Researcher: The target is a blue (type 1) copper domain-containing protein from Actinomycetota, possibly just one domain of it.

Target sequence: MSVAMVAVLLLAACAPDPDDSARATRSTELPGPTATVAPAAQPSGSHPANGISASVLSLDNNFLPQVLTIAAGTEVLFENNGRNDHDVTPVGDLERATWGVAPAAFAPTGTYSHVFTQPGRYEYFCTIHGTATAGMIGTIVVTEP

Starting minibinder: QEAERIIRELEEIKKKGGDKEEIKKVLEKNKDFFLKYESLRILYEYYMNKMENGEEFDPEDTLFYLKRELEKVKAKLAQ

Predicted complex (target, then binder):
């Protein structure tokens, strides 16, 4: 008689990893086309450190919170609270020259901090577990004080 | 002292197979402590929200992250 088959495939319903910001995506649509050649609005200016800190935890597959809103001058402390190496890589060439941390300096238990002095929207990702638009991604929204 | 006690409770849950309801009870019992420290609050709100919404999470990962962060808070308090 045939081997009793069988039931192994019945377990295929399990999702392997429920911590799933690795599946997150972000809209990459910029504001609509600028039909006018208005100069870029002047930046609001730089706001020095305000003495406040906020945290982002790097779990094994996501940044938490994925979107963090702070006032300009706030220090953000990125902590690697997982078991994987990570990095914090800003989206954009100029931003990569300004802040972020490489994997060699952000192993488990590692920390990295940056004071965000100018209002704006600062997108970032882990190059190991994501791309600029999907996977392990995050956003720092910096508002006027 | 509270951090150390909570760590021991989480270790017992891990030894017993990582029951999600027992994790929830530890979070609820110690809500005030978790909300006092920002990194613990972030984890507390994240997992309580998942539990309220019936979202999946891996309890072994949750226990690991909670313990790691409690160890950091314990070390800060010992200074």
């Amino acid at each position: 008689m045939s081997v009793a088959m069988v039931a192994v495939l019945l377990l295929a319903a399990c999702a392997p990893d429920p911590d799933d910001s690795a599946r997150a995506t972000r809209s990459t649509e910029l504001p609509g086309p600028t039909a006018t050649v208005a100069p870029a609005a002047q930046p609001s200016g730089s706001h020095p450190a305000n003495g406040i800190s906020a945290s982002v935890l790097s779990l094994d597959n996501n940044f938490l919170p994925q979107v963090l809103t702070i006032a300009a001058g706030t220090e953000v402390l990125f902590e690697n609270n997982g078991r994987n190496d990570h990095d914090v890589t800003p989206v954009g060439d100029l931003e990569r020259a300004t802040w972020g941390v490489a994997p060699a300096a952000f192993a488990p238990t590692g920390t990295y901090s940056h004071v965000f002095t100018q209002p704006g929207r600062y997108e970032y990702f882990c190059t190991i577990h994501g791309t600029a638009t999907a996977g392990m991604i995050g956003t720092i929204v910096v508002t006027e004080p | 002292q509270e951090a150390e006690r909570i760590i021991r409770e989480l270790e017992e849950i891990k030894k017993k197979g990582g029951d999600k309801e027992e994790i929830k009870k530890v979070l609820e019992k110690n809500k005030d402590f978790f909300l006092k420290y920002e990194s613990l609050r972030i984890l507390y709100e994240y997992y309580m929200n998942k539990m309220e919404n019936g979202e999946e999470f891996d309890p072994e990962d949750t226990l690991f992250y909670l313990k790691r962060e409690l160890e950091k808070v314990k070390a800060k308090l010992a200074q």

All structures and binding effects here are computed predictions, not measurements.

Binder Q1 has no steady contact with the target. What is the predicted consequence of Q1N?

Modeller: Probably stronger engagement, so this becomes the working design. N1 makes no steady contact either, leaving the gain unexplained.

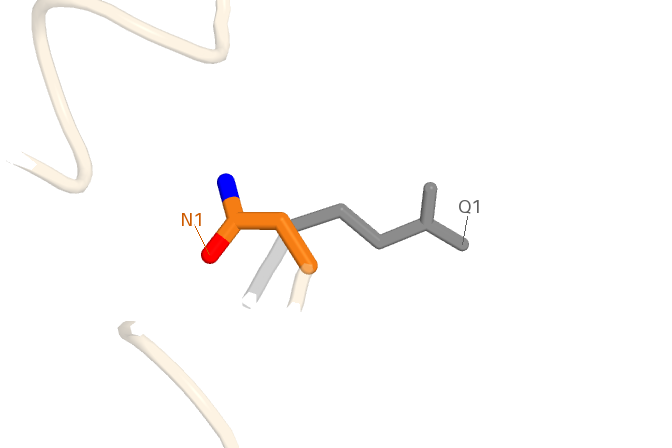
Q1N, with no target residue nearby; close-ups show old side chains in gray, new ones in orange and target residues in blue. The close-ups each come from a single predicted structure, whose polar contacts are dashed; the text counts only contacts that most of the models share.

Researcher: Binder S39 rests against target L57, and binder F57 grazes target P18 and D19. Could S39K+F57I weaken the interaction?

Modeller: Unlikely; it is predicted to strengthen it, and both swaps stay. K39 lies against target S55 and L57 and forms a salt bridge with E79, while I57 remains peripheral. The charge pairing plausibly helps, though neither swap is tested alone.

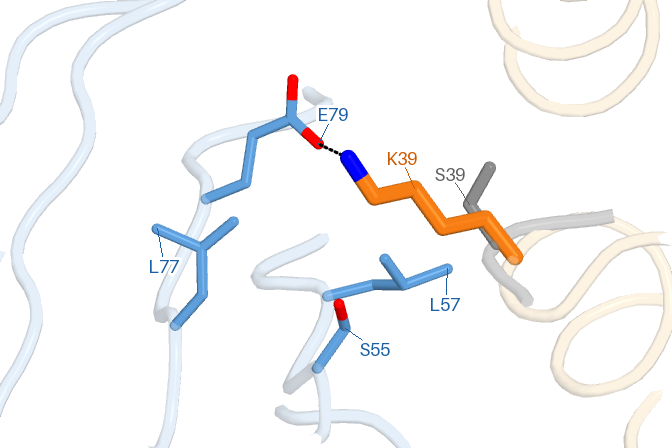
S39K with target S55, L57 and E79.

Researcher: Binder E38 packs against target A54 and S55 and hydrogen-bonds to S55. Binder R68 bonds to the target backbone at N81 and G82. Is E38S+R68Y an upgrade?

Modeller: No, a predicted downgrade. The binder shifts, S38 only brushes target D19 and S55, and Y68 leans on N81 and T109. Both positions lose their hydrogen bonds, so either could be responsible.

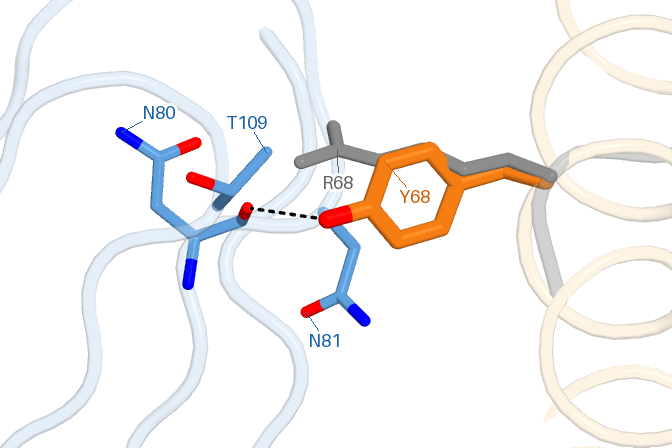
R68Y with target N81 and T109, the old binder overlaid on the new pose.

Researcher: Binder E55 sits in a loop without lasting target contact. True or false: the E55D mutant would outperform the working design.

Modeller: False, they are predicted to tie. D55 keeps the charge and also stays out of contact.

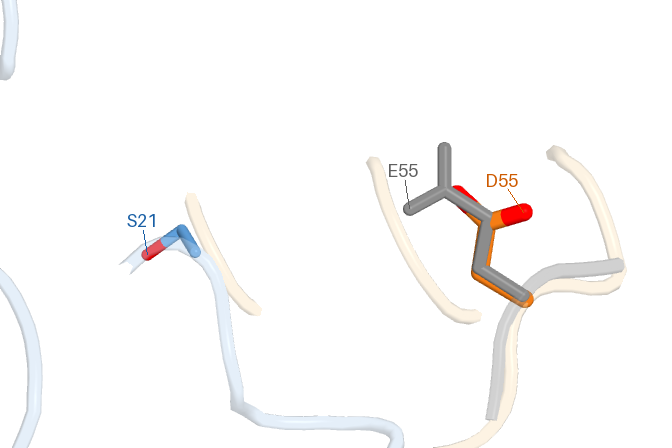
E55D with target S21.

Researcher: Binder D58 is near target D17, and binder E69 bonds to target N81 while close to E79. What do you expect from D58N+E69Q?

Modeller: Engagement is probably stronger, and both swaps join the working design. N58 skims target P18 and D19, while Q69 hydrogen-bonds to both E79 and N81. Each swap removes an acid facing another acid, which may explain the gain.

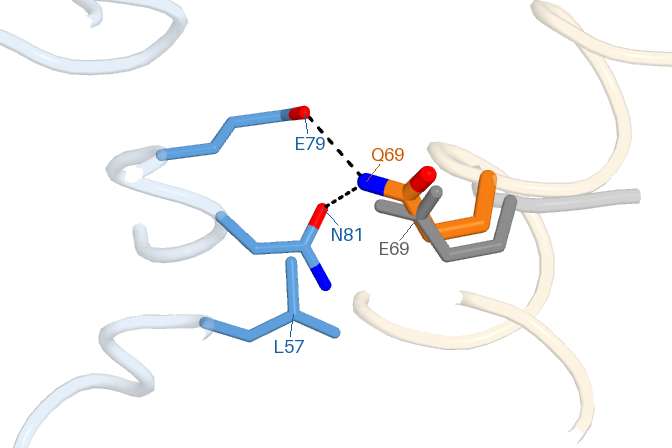
E69Q with target L57, E79 and N81.

Researcher: Binder K72 forms a salt bridge with target E79. Could K72Y weaken binding?

Modeller: Unlikely; predicted binding stays similar. Y72 only grazes target E79 and T109. The bridge seems dispensable, perhaps because binder K39 and Q69 already partner that acid.

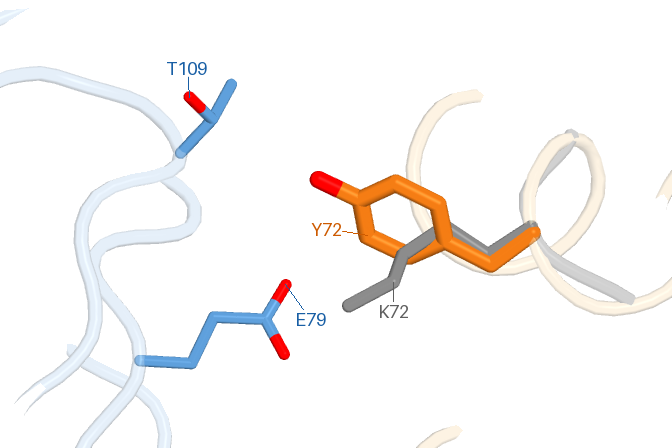
K72Y with target E79 and T109.

Researcher: Neither binder G18 nor E71 steadily touches the target. Is G18A+E71R an upgrade?

Modeller: No, it is modelled as a sideways move. Neither new residue gains a steady contact, so even the charge reversal seems to matter little.

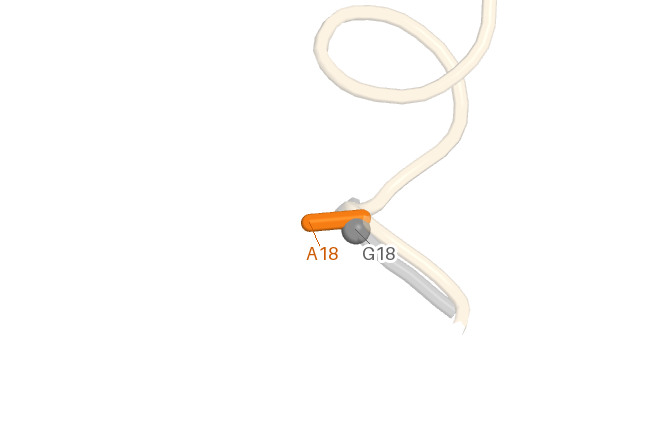
G18A, with no target residue close enough to draw.

Researcher: Binder Y46 hydrogen-bonds to target N62 and packs against L64. True or false: Y46F would bind better.

Modeller: False, the prediction is a tie. F46 loses the hydrogen bond but still meets target L64, suggesting that the ring matters more than the hydroxyl.

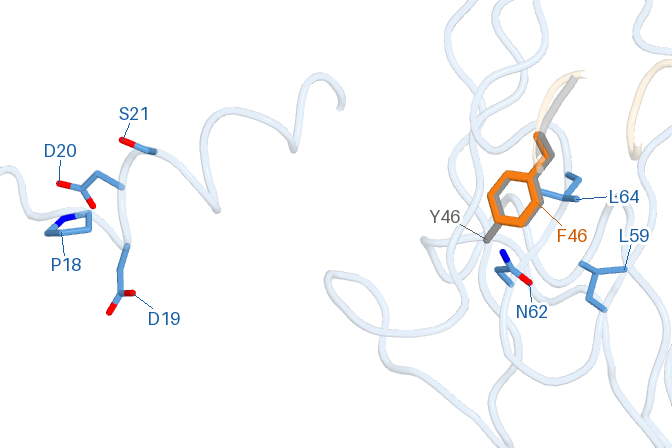
Y46F with target L59, N62 and L64.

Researcher: Binder R68 now lies against target N81 and T109 and bonds to the G82 backbone. Predict the effect of R68K.

Modeller: Probably no change in engagement. K68 keeps the charge but only brushes target N81 and T109, so arginine's closer contacts appear optional.

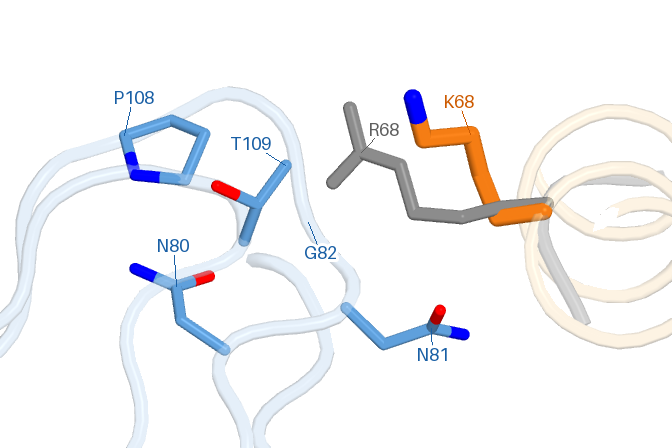
R68K with target N81, G82 and T109.

Researcher: Binder L43 touches target L57. Binder D61 forms a salt bridge with target R83, near the acidic D17 and D19. Could L43Y+D61Q weaken the interaction?

Modeller: Yes, it likely does. Y43 spreads across target L57, L59 and L64 and bonds to N81; Q61 bonds to target D17 and D60, while binder E60 takes over R83. However, binder Y46 loses its bond to target N62, and binder Q69 its bond to target E79. The larger ring may disturb its neighbours, but the two swaps can't be separated.

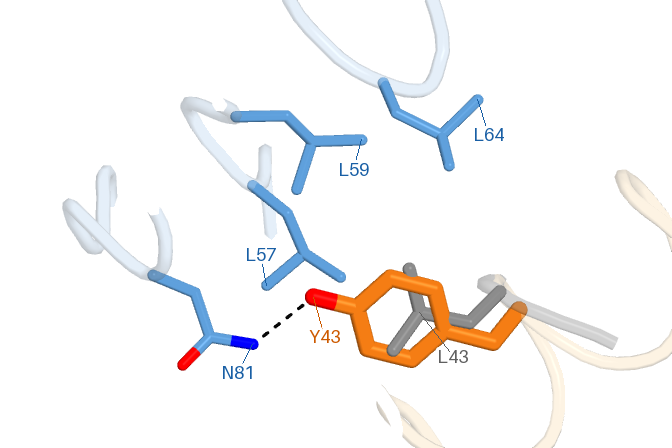
L43Y with target L57, L59, L64 and N81.

Researcher: Back to binder R68, beside target N81, G82 and T109. Is R68L an upgrade?

Modeller: No, the predicted move is sideways. L68 simply rests on target N81, suggesting this position needs neither a charge nor a hydrogen bond.

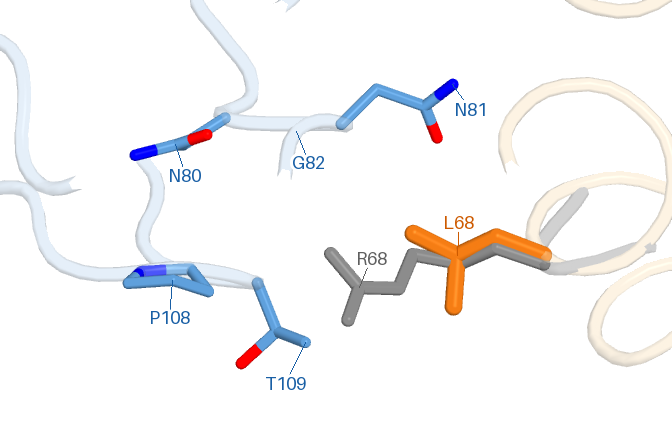
R68L with target N81, G82 and T109.

Researcher: Binder Y46 meets target N62 and L64, and binder R68 meets target N81, G82 and T109. True or false: Y46W+R68Y would outperform the working design.

Modeller: False, they should tie. W46 covers target L59 and L64, while Y68 packs against E79, N81 and T109 and bonds to E79. Tolerance of Y68 here points toward E38S in the earlier loss, although the surrounding sequences differ.

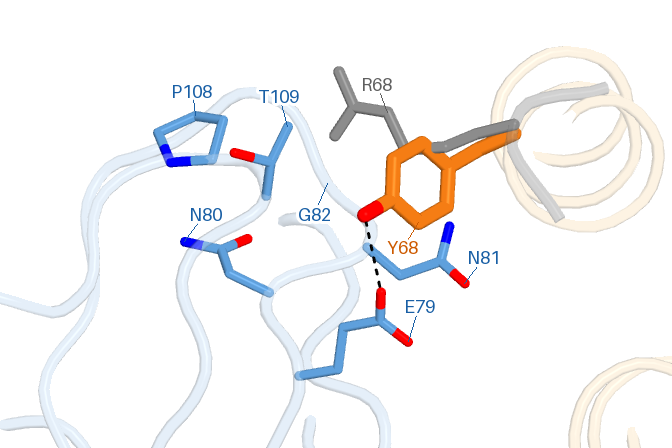
R68Y with target E79, N81 and T109.

Researcher: What would Y46I do, given binder Y46's contacts with target N62 and L64?

Modeller: Probably weaken engagement. I46 still touches target L64, but binder I42 loses contact with target L57. Phenylalanine also lacked the N62 bond and cost nothing apparent, so the likelier problem is replacing a broad ring with a shorter, branched side chain.

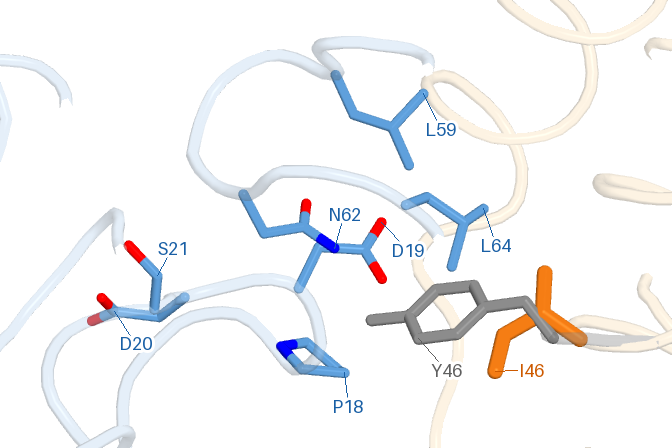
Y46I with target L59, N62 and L64.

Researcher: Binder E60 grazes target R83, and binder R68 contacts target N81, G82 and T109. Could E60A+R68K weaken binding?

Modeller: Unlikely; it is expected to stay similar. Both new residues touch those same partners only lightly. R68K was neutral alone, so the acid at binder position 60 seems to add little.

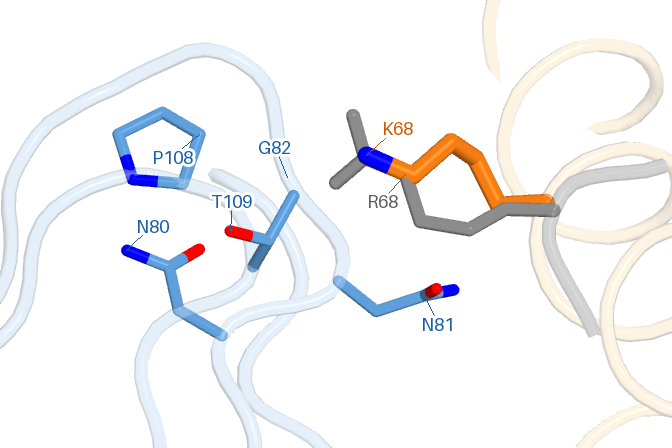
R68K with target N81, G82 and T109.

Researcher: Binder Y46 sits at target N62 and L64, and binder K72 pairs with target E79. Is Y46R+K72Y an upgrade?

Modeller: No, it is a computed downgrade. R46 keeps touching target L64, bonds to the D17 backbone and forms a salt bridge with D19; Y72 skims E79 and T109. K72Y alone was neutral, which implicates R46. A new charge pair apparently cannot replace the aromatic ring.

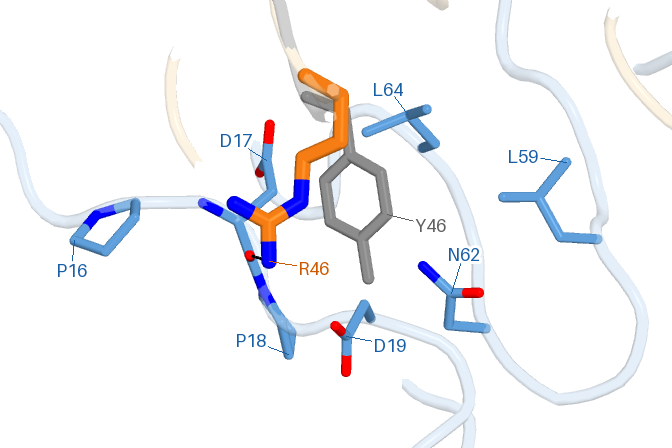
Y46R with target D17, D19 and L64.

Researcher: Binder Y65 packs against target L59 and hydrogen-bonds to D60's side chain and backbone, while its own backbone bonds to N81. Binder Q69 bonds to target E79 and N81. True or false: Y65K+Q69N would bind better.

Modeller: False, it is predicted to bind far worse. K65 forms salt bridges with target D19 and D60 but gives up the L59 packing, and the shorter N69 bonds only to N81. Binder F64 also loses target G82, and binder R68 loses target T109. The fit probably loosens along this helix, though neither swap can be singled out.

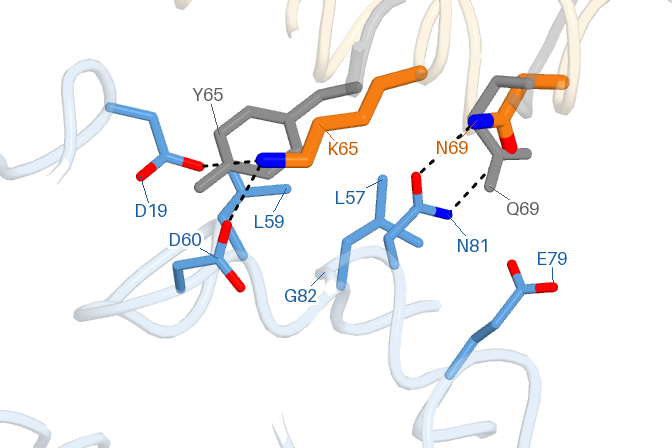
Y65K+Q69N with target D19, L59, D60, E79 and N81.

Researcher: Binder G18 has no steady target contact, while binder I42 lies against target S55, L57 and L64. What is your prediction for G18K+I42Y?

Modeller: Probably unchanged engagement. K18 stays clear. Y42 trades target L57 for P65 and bonds to the S55 backbone, so there seems to be room for a ring, but no net benefit.

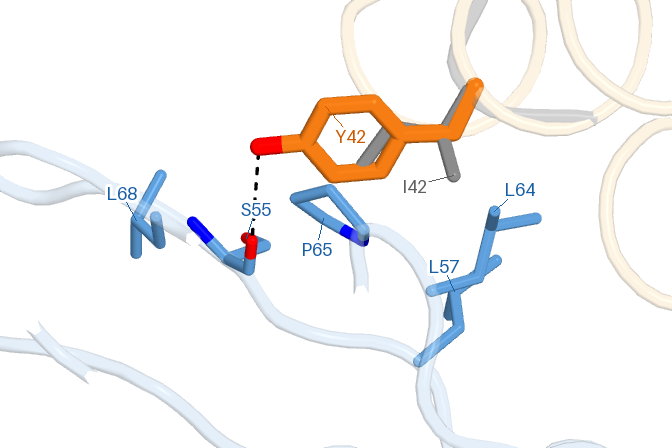
I42Y with target S55, L57, L64 and P65, the old binder overlaid on the new pose.

Researcher: Binder N58 brushes target P18 and D19. Could reverting it with N58D weaken the interaction?

Modeller: Unlikely; the prediction stays about level, even with D58 back near the like charge of target D17. That suggests E69Q supplied most of their joint gain.

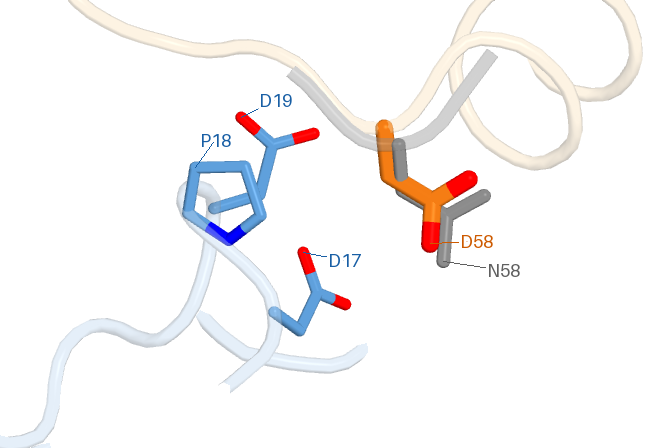
N58D with target D17, P18 and D19.

Researcher: Binder I42 contacts target S55, L57 and L64, and binder E60 lightly touches target R83. Is I42S+E60R an upgrade?

Modeller: No, another predicted sideways move. S42 retains only target L64, and R60 hardly meets R83. Binder L43 picks up target L59 and L64, perhaps compensating for the smaller side chain.

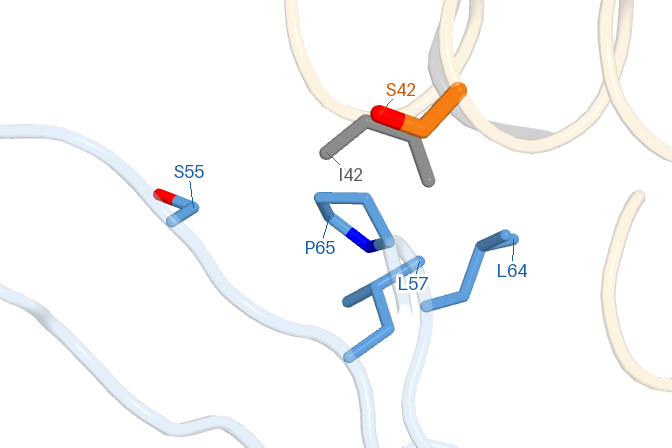
I42S with target S55, L57, L64 and P65.

Researcher: Which design comes out best, and what does this target want?

Modeller: The working design carrying Q1N+S39K+F57I+D58N+E69Q, predicted to bind far better than the start, with a confidently modelled interface.

Final sequence: NEAERIIRELEEIKKKGGDKEEIKKVLEKNKDFFLKYEKLRILYEYYMNKMENGEEINPEDTLFYLKRQLEKVKAKLAQ

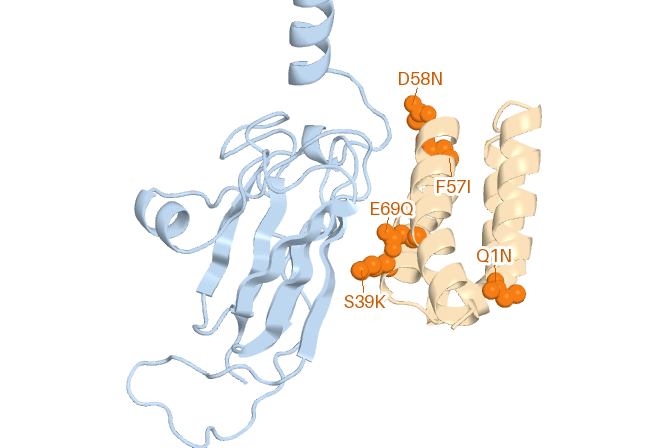
The final complex, with the target pale blue, the binder pale orange and changed side chains as orange spheres.

Modeller: The predictions favor an interface carried by the binder's third and fourth helices. Against the target's leucine patch of L57, L59 and L64, they favor an aromatic ring at binder 46 and keeping L43 and Y65, the latter also bonding to target D60. Near target E79, they favor lysine at binder 39 and neutral glutamine at 69. They also support retaining binder E38 against target S55 and binder D61 against target R83. Apart from position 46, these preferences rest on paired swaps and are less certain.

Binder positions 42, 58, 60, 68 and 72 tolerate the alternatives tried, except R68Y when paired with E38S. The predictions argue against an acid at binder 69, isoleucine or arginine at 46, and trading the packed tyrosines for salt bridges, however inviting the target's acidic loops look.